# Minibinder designs against a Rhodobacterales sulfotransferase family protein

The target was a sulfotransferase family protein from Rhodobacterales.

Target sequence: MRILLHPGFHKTGTSSLQRGATAQFDTLAPRLQLMLTPDLIEAARVARHYSERLTQTDLDRFSAEFQRAVADRDNSDRRPLLISSEVLSGHLPGLRGVKTYAAAPILARSAVKVLQRHYGPEAQITVWFTTRDPETWLRSLYWQNLRAQRLTEEFEPFRDRMAPAADHAHIIEEARRCLGAKAQVETARIEDIGPDPLGPLGEALRRLGVATDNLATLPQHNTQPENAAHDFLTLNRSALGDEALAEAKRKVLRRYRRAEQSDS

Starting binder sequence: MREELKVVPEDSPDDEVVFVVEENKEIGLFKVEVYLNGKLKETLILNRKQLRKFLMIMALKLGSDEIMEFAFSV

Structure prediction before any mutation:
């Protein structure tokens, strides 16, 4: 049995993978088992909380909640298992004081131990990270932080403060060390996946040895209109209350997405 | 608790989907009304676990980080 654990990172195609798998679930269901964020709710909540302070208490709770999420699965079902959720790496960096993915290797090790216990020593477990060029990733992170909270920094000071979070290679080295022989650690750059008509979902399926026949090319999702960032920053610097701010940001995003559709 | 969540679907920017979520604390259930462009399309009665899962599935289908964050908060 093959298991691919894909815990992130944020802004590296993980949401696109999950949307593609959800959209094509009926075609995929005979070929593999899926665990996406909706299947991991309590484990994901604790993983985010763990990423704030890295306490042993939260790590123990994560192990227990991840075990509960897996417990109902038939361990004699030999179909490959894809587990994909960037929330298993904790909070989006920049939120709740989280500055790096320091939690991700440790959470991955906990999840792998739970999977080995449930499926047994014959399970072939791979931890797979998708990555992105640091400068491009930091711009996407900035856009997401502008959207998700009342961030008032310009990009350059944000980039300087958050640059350590973009060092995905360091986190992957930590994951290799933490996991040792328990699991393989694999990586893929989203830039190298980009030409694939099936995107990150197709890459995950190939790594699991799952047939990709009859899968549709999905429209591109998670578009971040660059020009919206300036308007989000202006709104974040305003006196609007939180509810009015959220509404204003939604209207800005709708306007830019409509303009992109109409632009020829 | 009563919350109203407005979403512009990522694949259909001319549409607006609204989720109205109301908790009935006396029976421990949630009523979820789903509106498309102001017209009621669906009413669901869900417990908390079902609500969280429903909202996360909708967040993925619609491409909404706001719904995803709300689902974590309930």
């Amino acid at each position: 049995m093959r298991i691919l654990l894909h815990p992130g990172f944020h802004k590296t195609g993980t949401s696109s993978l999950q949307r593609g798998a959800t959209a094509q679930f009926d075609t995929l269901a005979p070929r593999l088992q899926l665990m996406l964020t909706p299947d991991l709710i309590e484990a994901a909540r604790v993983a985010r909380h763990y990423s704030e302070r890295l306490t042993q208490t939260d790590l123990d709770r994560f192990s227990a909640e991840f075990q509960r999420a897996v417990a109902d699965r038939d361990n004699s079902d030999r179909r490959p298992l894809l587990i994909s959720s960037e929330v298993l790496s904790g909070h989006l960096p920049g939120l709740r004081g989280v500055k790096t993915y320091a939690a991700a290797p440790i959470l991955a090790r906990s999840a792998v131990k739970v999977l080995q216990r449930h499926y047994g020593p014959e399970a072939q477990i791979t931890v797979w990270f998708t990555t992105r060029d640091p400068e491009t990733w930091l711009r996407s992170l900035y856009w997401q932080n502008l959207r998700a909270q009342r961030l008032t920094e310009e990009f350059e000071p944000f980039r300087d403060r958050m640059a350590p979070a973009a060092d995905h290679a360091h986190i992957i080295e930590e994951a290799r060390r933490c996991l040792g022989a328990k699991a393989q650690v694999e990586t893929a750059r989203i830039e190298d996946i980009g030409p694939d008509p099936l995107g990150p979902l197709g890459e995950a399926l190939r790594r699991l040895g799952v047939a990709t026949d009859n899968l549709a090319t999905l429209p591109q999702h998670n578009t971040q209109p660059e020009n919206a960032a300036h308007d989000f920053l202006t709104l974040n610097r305003s006196a609007l209350g939180d509810e009015a701010l959220a509404e204003a940001k939604r209207k800005v995003l709708r306007r830019y997405r409509r303009a992109e559709q109409s632009d020829s | 608790m009563r919350e109203e969540l407005k979403v512009v679907p990522e694949d259909s920017p001319d549409d607006e989907v609204v989720f109205v979520v109301e908790e009935n604390k006396e029976i421990g259930l949630f009523k979820v009304e789903v509106y498309l462009n102001g017209k009621l399309k669906e009413t669901l009665i869900l417990n908390r676990k079902q609500l969280r899962k429903f909202l996360m599935i909708m967040a993925l289908k619609l491409g909404s980080d706001e719904i995803m964050e709300f689902a974590f908060s309930v």

All structures were computed rather than measured, so every effect on binding is a prediction.

## Helix 1 and the loop between the strands

The first design made the change L60P in binder helix 1, where the leucine lay against target Q18 and P38 and its backbone hydrogen-bonded to target R19. According to the structural model, L60P greatly decreased binding. The binder could not be placed reliably, probably because proline distorted the helix at the contact surface. The starting binder remained the parent sequence, the best so far and the basis of each comparison.

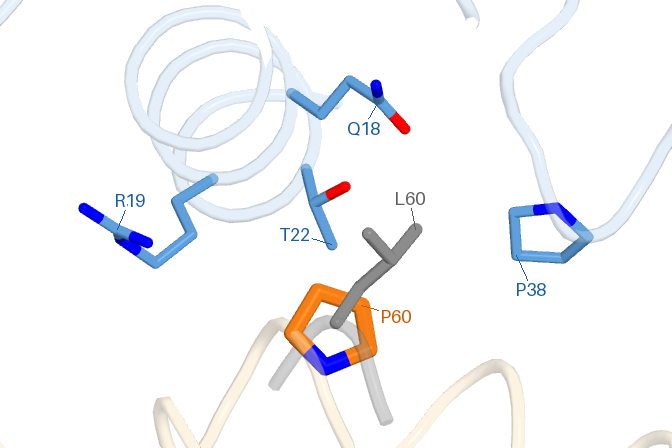
L60P near target Q18, R19, T22 and P38, with the old side chain in gray, the new one in orange and target residues in blue. Throughout, dashed lines are the polar contacts of just the one model drawn; only those that persist from model to model count as bonds in the text.

D15Q altered a binder loop residue whose backbone hydrogen-bonded to target R254. Predicted binding strength for this variant seemed level with that of the parent sequence, which was kept. Q15 made no persistent contact, suggesting that neither the hydrogen bond nor the negative charge was essential.

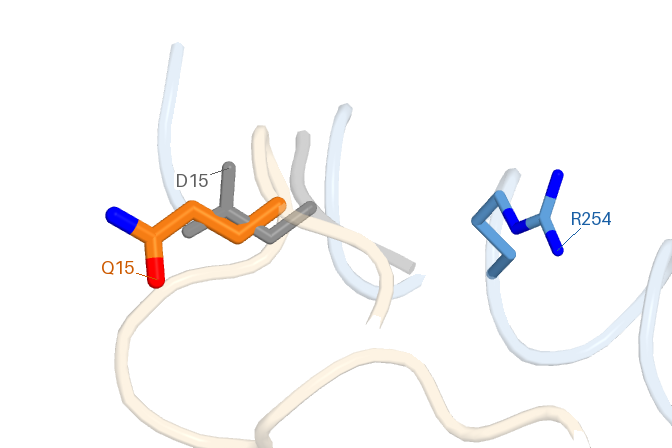
D15Q beside target R254.

D15Y placed an aromatic ring at the same position next to target R254. Predicted affinity was essentially unchanged, and the change was not adopted. Y15 also had no lasting contact, while binder E10 gained packing against target R257. Tolerance of both an amide and a large ring suggested that this side chain contributed little.

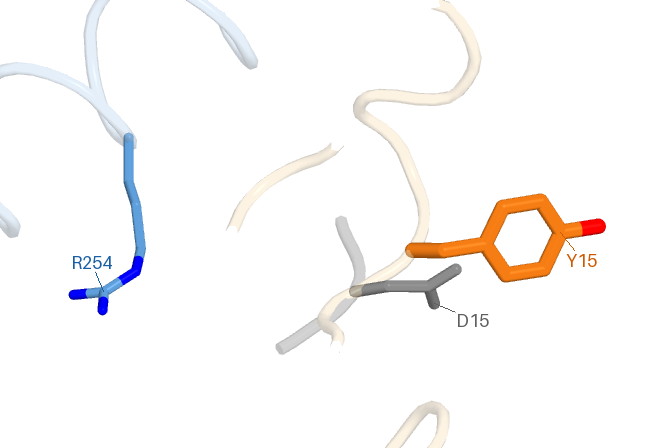
D15Y beside target R254.

## Charged positions on the two helices

The next design combined V8R, R52E, K61E and E69L. Binder V8 had rested on target R254, and R52 had touched target I41 and paired with E42 near R45. Binder K61 had contacted target R19 and T22, and E69 had formed a salt bridge with target R48. It would seem from the model that the combination left affinity far lower, and it was discarded. No dependable binding arrangement emerged. An arginine among target arginines and the loss of salt-bridge partners were plausible causes, but no change was isolated.

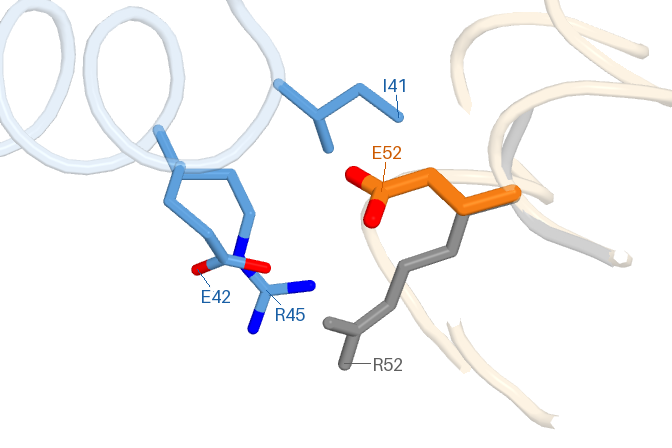
R52E near target I41, E42 and R45, with the variant superimposed on the parent's pose.

K61N shortened a helix 1 residue that packed against target T22 and hydrogen-bonded through its backbone to target R19. The predicted effect on affinity was strongly detrimental, and lysine was retained. N61 only grazed T22, although binder F72 gained contact with target I41. Lysine's length or greater helix preference may have mattered, but the contacts alone did not explain so large a loss.

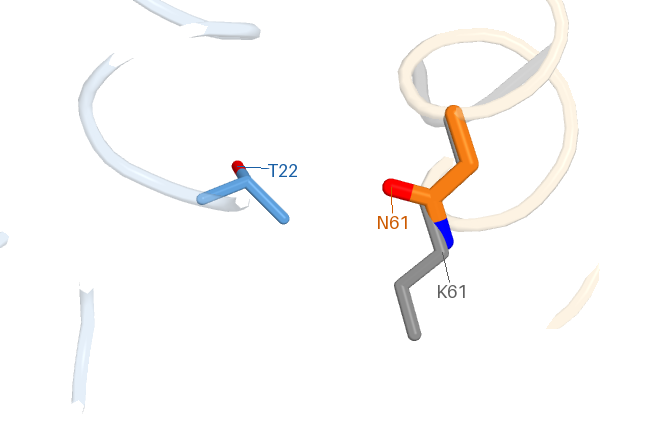
K61N beside target T22.

E66S replaced a helix 2 glutamate that formed salt bridges with target R147 and R250. Relative to the parent sequence, it seemed to favor complex formation in the model, and this design became the new parent. S66 had no steady partner. Elsewhere, binder V8 gained a backbone hydrogen bond to target R257, E10 traded its salt bridge with R257 for packing, and K53 reached target P38, while K61 left target T22. The smaller side chain may have let the binder settle in a way that outweighed the lost ion pairs.

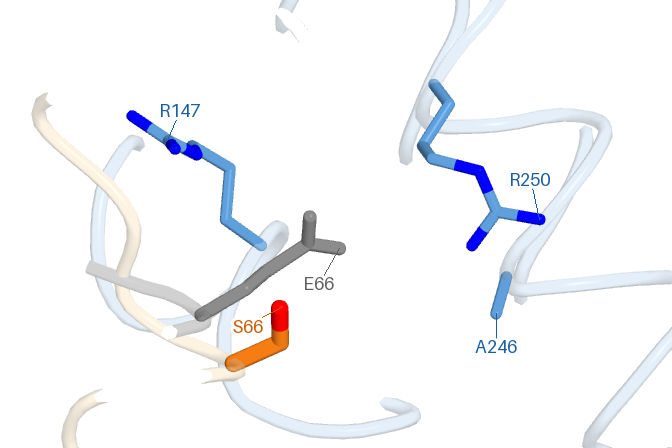
E66S near target R147, A246 and R250.

## The loop facing target R19, R257 and R258

E10K reversed the charge of a binder loop residue that paired with target R19 and leaned on R257. According to the structural model, it left binding about the same, so it was not carried forward. K10 lay along target R19, H221 and R257, despite sharing the arginines' charge. Packing by its hydrocarbon stem may have offset the lost salt bridge, implying that an acid was not required here.

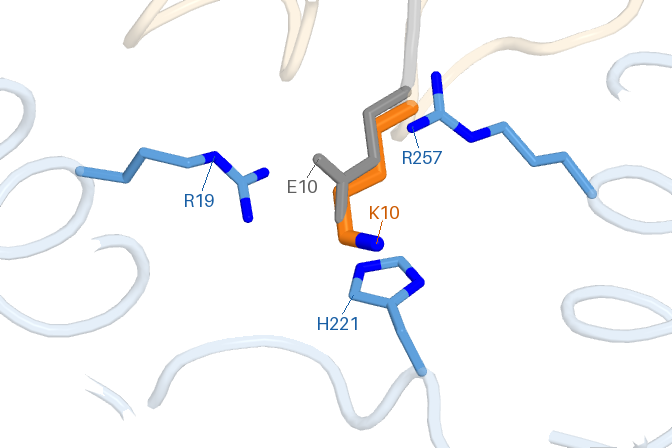
E10K among target R19, H221 and R257.

D11Y replaced the neighboring aspartate, which had a salt bridge to target R19 and a backbone hydrogen bond to target Q261. Computed binding strength seemed much lower than for the parent sequence, and the change was dropped. Y11 packed against target P219 instead, the binder shifted, and its V8 lost contact with target R250 and R257. The ring probably could not be accommodated without displacing the loop.

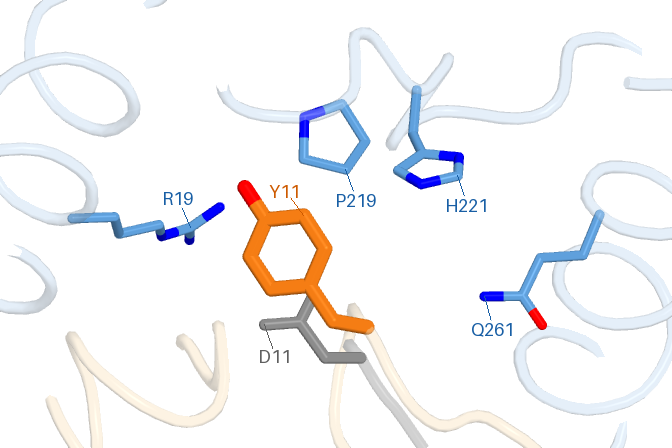
D11Y near target R19, P219, H221 and Q261.

D14S removed the loop carboxylate that paired with target R258. Predicted affinity was reduced, and aspartate was kept. S14 scarcely reached R258, and binder V8 and D11 lost their backbone hydrogen bonds to target R257 and Q261. The salt bridge may therefore have helped hold the whole loop against this arginine-rich helix.

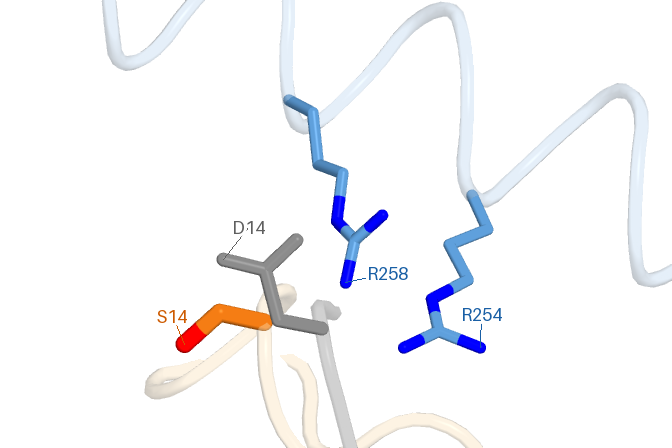
D14S near target R254 and R258.

## The helical face over target residues 38 to 48

L60P was tried again, now in the E66S parent, where the leucine touched target Q18, R19 and P38 and retained its backbone bond to R19. It would seem that proline again left predicted affinity far lower, and it was set aside. The model found no reliable placement, consistent with helix disruption in either background.

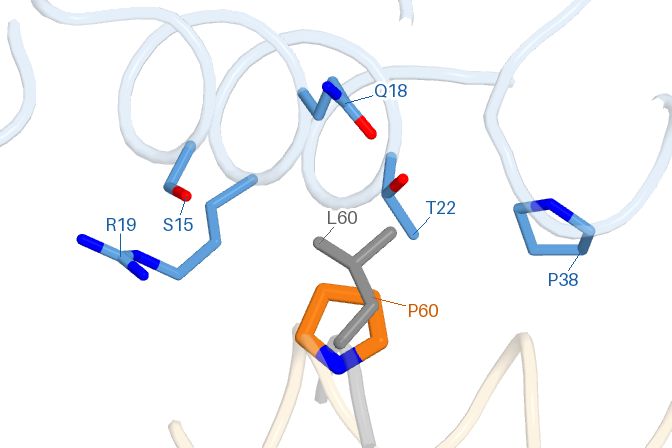
L60P near target S15, Q18, R19, T22 and P38.

K49R changed a helix 1 lysine that made only glancing contact with target E42. The predicted effect on affinity was beneficial, and the design became the parent sequence. R49 formed salt bridges with target E42 and E65 and packed against E42 and R68, while binder E10 gained a hydrogen bond to target H221. The longer reach and broad guanidinium group of arginine probably engaged both acids well enough to offset the positive charge of R68.

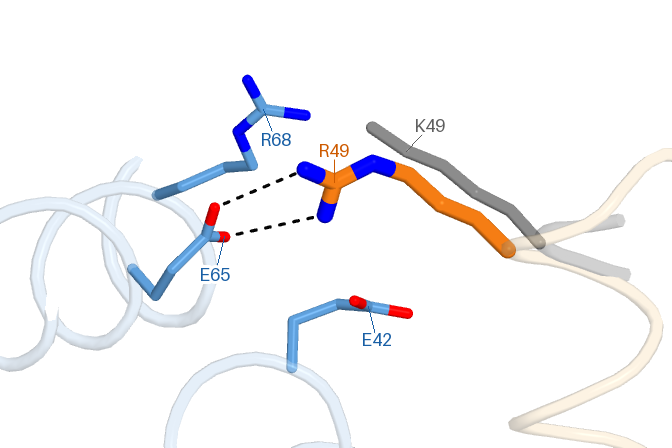
K49R among target E42, E65 and R68.

P9K, L60A, F72Y and V74A were introduced together. Binder P9 and V74 had only brushed target R257 and R45, respectively, and L60 had contacted target R19 and P38. Binder F72 had nestled among target I41, A44, R45, R48 and V87. Relative to the parent sequence, the set was predicted to disfavor complex formation strongly, and none of it was kept. The complex could not be modeled with confidence. Lost bulk at position 60 or a hydroxyl in the largely nonpolar site around F72 might have been responsible, but their effects were not separable.

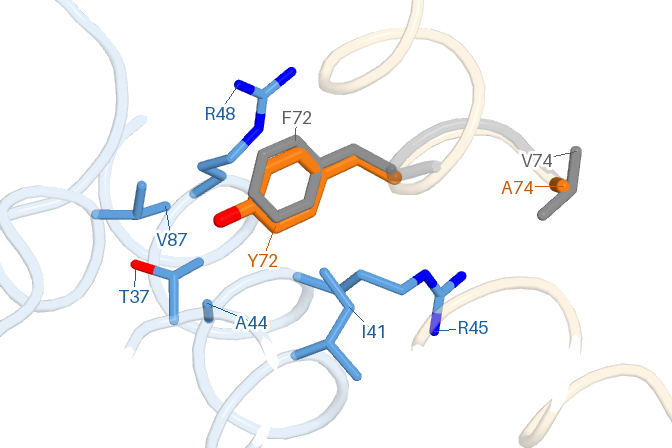
F72Y and V74A near target T37, I41, A44, R45, R48 and V87, with the variant superimposed on the parent's pose.

## Loop packing and helix salt bridges

E10Y replaced the glutamate that now paired with target R19, hydrogen-bonded to H221 and packed against H221 and R257, close to the like charge of target E260. According to the structural model, E10Y sharply decreased binding, and it was rejected. Y10 touched target R19, H221 and T223 but not R257. Binder V8 lost its hold on target R250 and R257, and D11 lost its salt bridge to R19. Since lysine had been tolerated, the rigid bulk of the ring was a likelier cause than the missing negative charge.

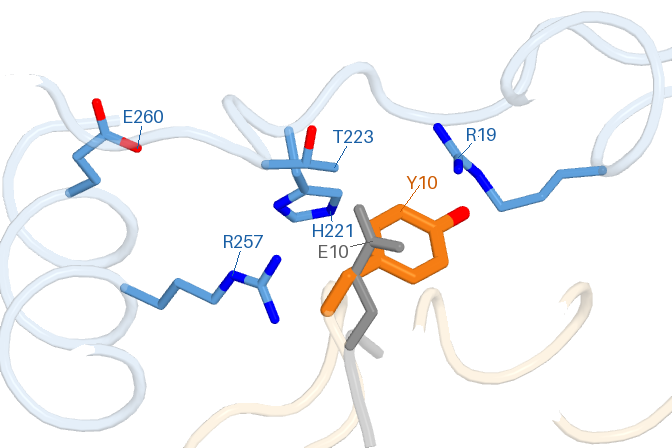
E10Y near target R19, H221, T223, R257 and E260.

Another design combined S12M, P13A, E16M and R52E. Binder S12 and E16 had been marginal neighbors of target Q261 and R254. Binder P13 had packed against target R257, R258 and Q261 with a backbone bond to R254, and R52 had lain across target I41, E42 and R45, pairing with E42. Predicted binding strength seemed far lower than for the parent sequence, which was retained. The binder moved, and M12, A13 and M16 made no stable contacts. E52 still touched I41 and now paired with R45, but faced the like charge of E42. Both that repulsion and the lost proline packing could have contributed.

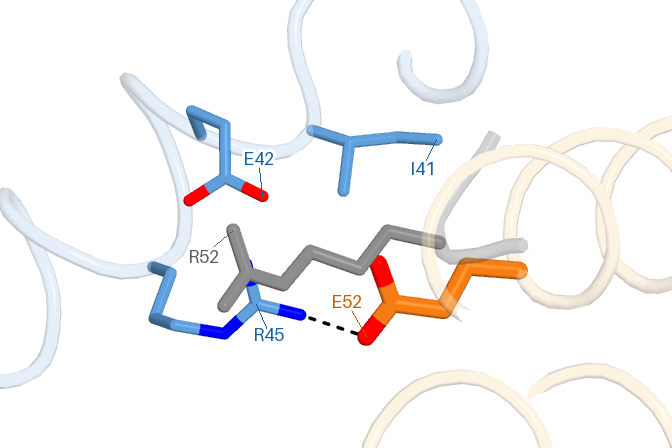
R52E among target I41, E42 and R45.

V7L, V8A, L60A and E69R were then combined. Binder V7 had skimmed target R250, whereas V8 had packed on R250 and R254 with a backbone bond to R257. Binder L60 had contacted target R19 and P38, and E69 had paired with target R48. Predicted affinity was greatly reduced, and the design was not pursued. It gave no trustworthy pose. The alanines removed packing surface and R69 would have faced another arginine, although no single cause could be assigned.

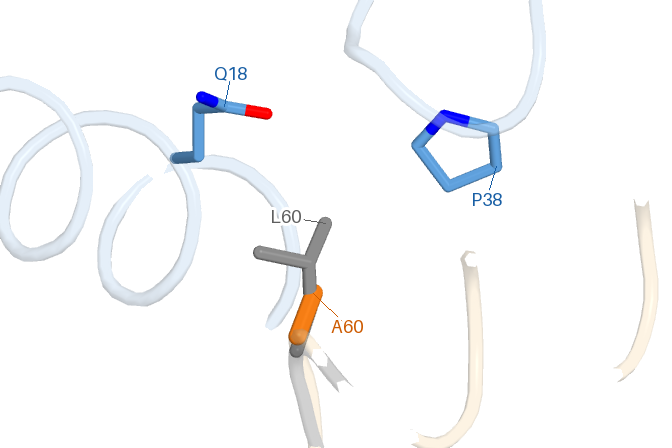
L60A near target Q18 and P38, with the variant superimposed on the parent's pose.

E69Q alone neutralized the helix 2 partner of target R48 while preserving its size. It would seem that this left computed affinity lower, so glutamate stayed. Q69 hydrogen-bonded to R48 in place of the salt bridge, and binder R52 lost its packing on target E42. The close match in shape suggested that the charge itself was useful.

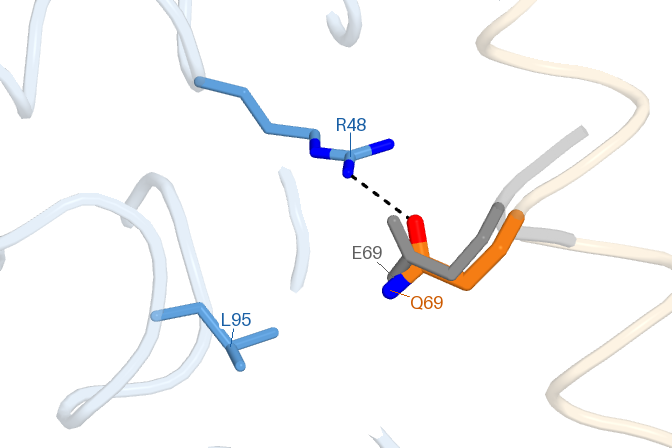
E69Q near target R48 and L95.

## The surface around target R19 and P38

E10I, I57T, L60I and D65E were made together. Binder E10 had contacted target R19, H221 and R257 near E260. Binder I57 and L60 had both rested on target P38, with the L60 backbone bonded to R19, and D65 had hydrogen-bonded to target Q144 and paired with R147. The predicted effect on affinity was beneficial, and all these changes entered the parent sequence.

I10 packed against target R19, H221 and R257, T57 stayed on P38, and I60 touched Q18, R19 and P38. Binder E65 hydrogen-bonded to and packed against target Q144, without the R147 salt bridge. Binder K61 regained target T22, while both it and D11 lost their polar links to R19. Better packing may have outweighed the lost polar contacts, but no change could be credited individually.

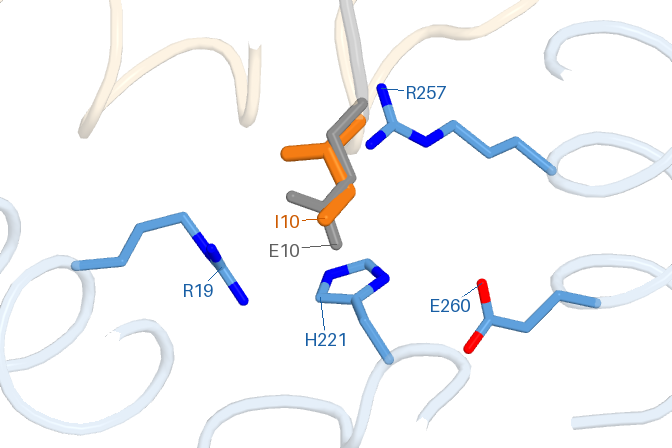
E10I near target R19, H221, R257 and E260.

T57Y enlarged the helix 1 threonine resting on target P38. Relative to the parent sequence, it seemed to disfavor complex formation strongly in the model, and threonine was retained. Y57 still touched P38, but binder V8 and I10 lost contacts with target R257, and D11 lost its backbone bond to target Q261. Isoleucine and threonine had both fitted here, so the larger ring may have nudged the binder enough to loosen the loop.

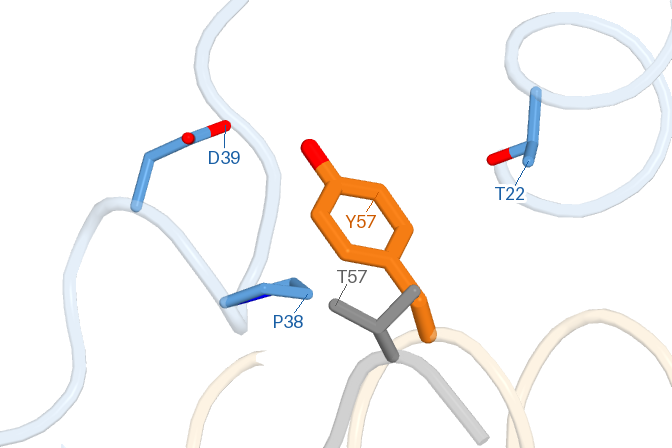
T57Y near target T22, P38 and D39.

## The resulting interface

The best design overall carried E10I, K49R, I57T, L60I, D65E and E66S. Its interface was modeled with confidence, and it was predicted to bind far better than the starting binder.

Final binder sequence: MREELKVVPIDSPDDEVVFVVEENKEIGLFKVEVYLNGKLKETLILNRRQLRKFLMTMAIKLGSESIMEFAFSV

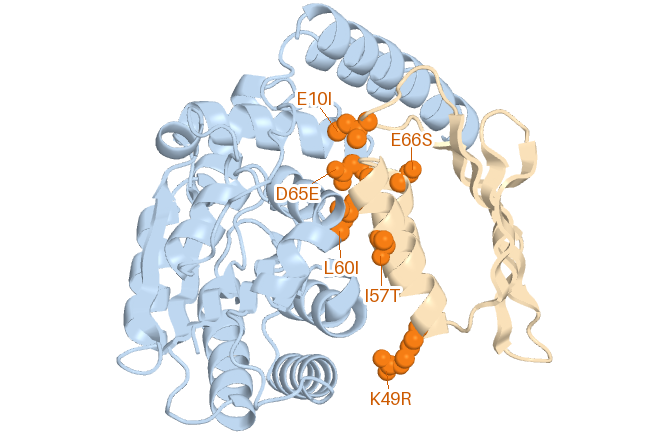
The whole final complex, with the target in pale blue, the binder in pale orange and side chains differing from the start as orange spheres.

The predictions favored aliphatic or compact side chains on helix 1, with binder M56, T57 and I60 around target P38, alongside K61 at target T22. On helix 2, F72 occupied the site formed by target I41, A44, R45, R48 and V87, although it was never varied alone. In the loop, binder V8, I10 and P13 packed along the target's arginines, supported by backbone hydrogen bonds.

Charge was favored at particular sites: arginine at binder position 49 for target E42 and E65, aspartate at 14 for target R258, and glutamate at 69 for target R48. Binder R52 and K53 also paired with target E42 and D39. Not every salt bridge was worth keeping, since serine was preferred to glutamate at binder position 66 and position 10 did not need an acid. Position 15 tolerated both substitutions tried.

The predictions argued against proline at binder position 60, asparagine at 61, neutral replacements for D14 or E69, and tyrosine at 10, 11 or 57. Each of those tyrosines touched the target but coincided with the loop losing contacts at target R257, so the favored side chains were those that fitted locally while leaving the loop seated.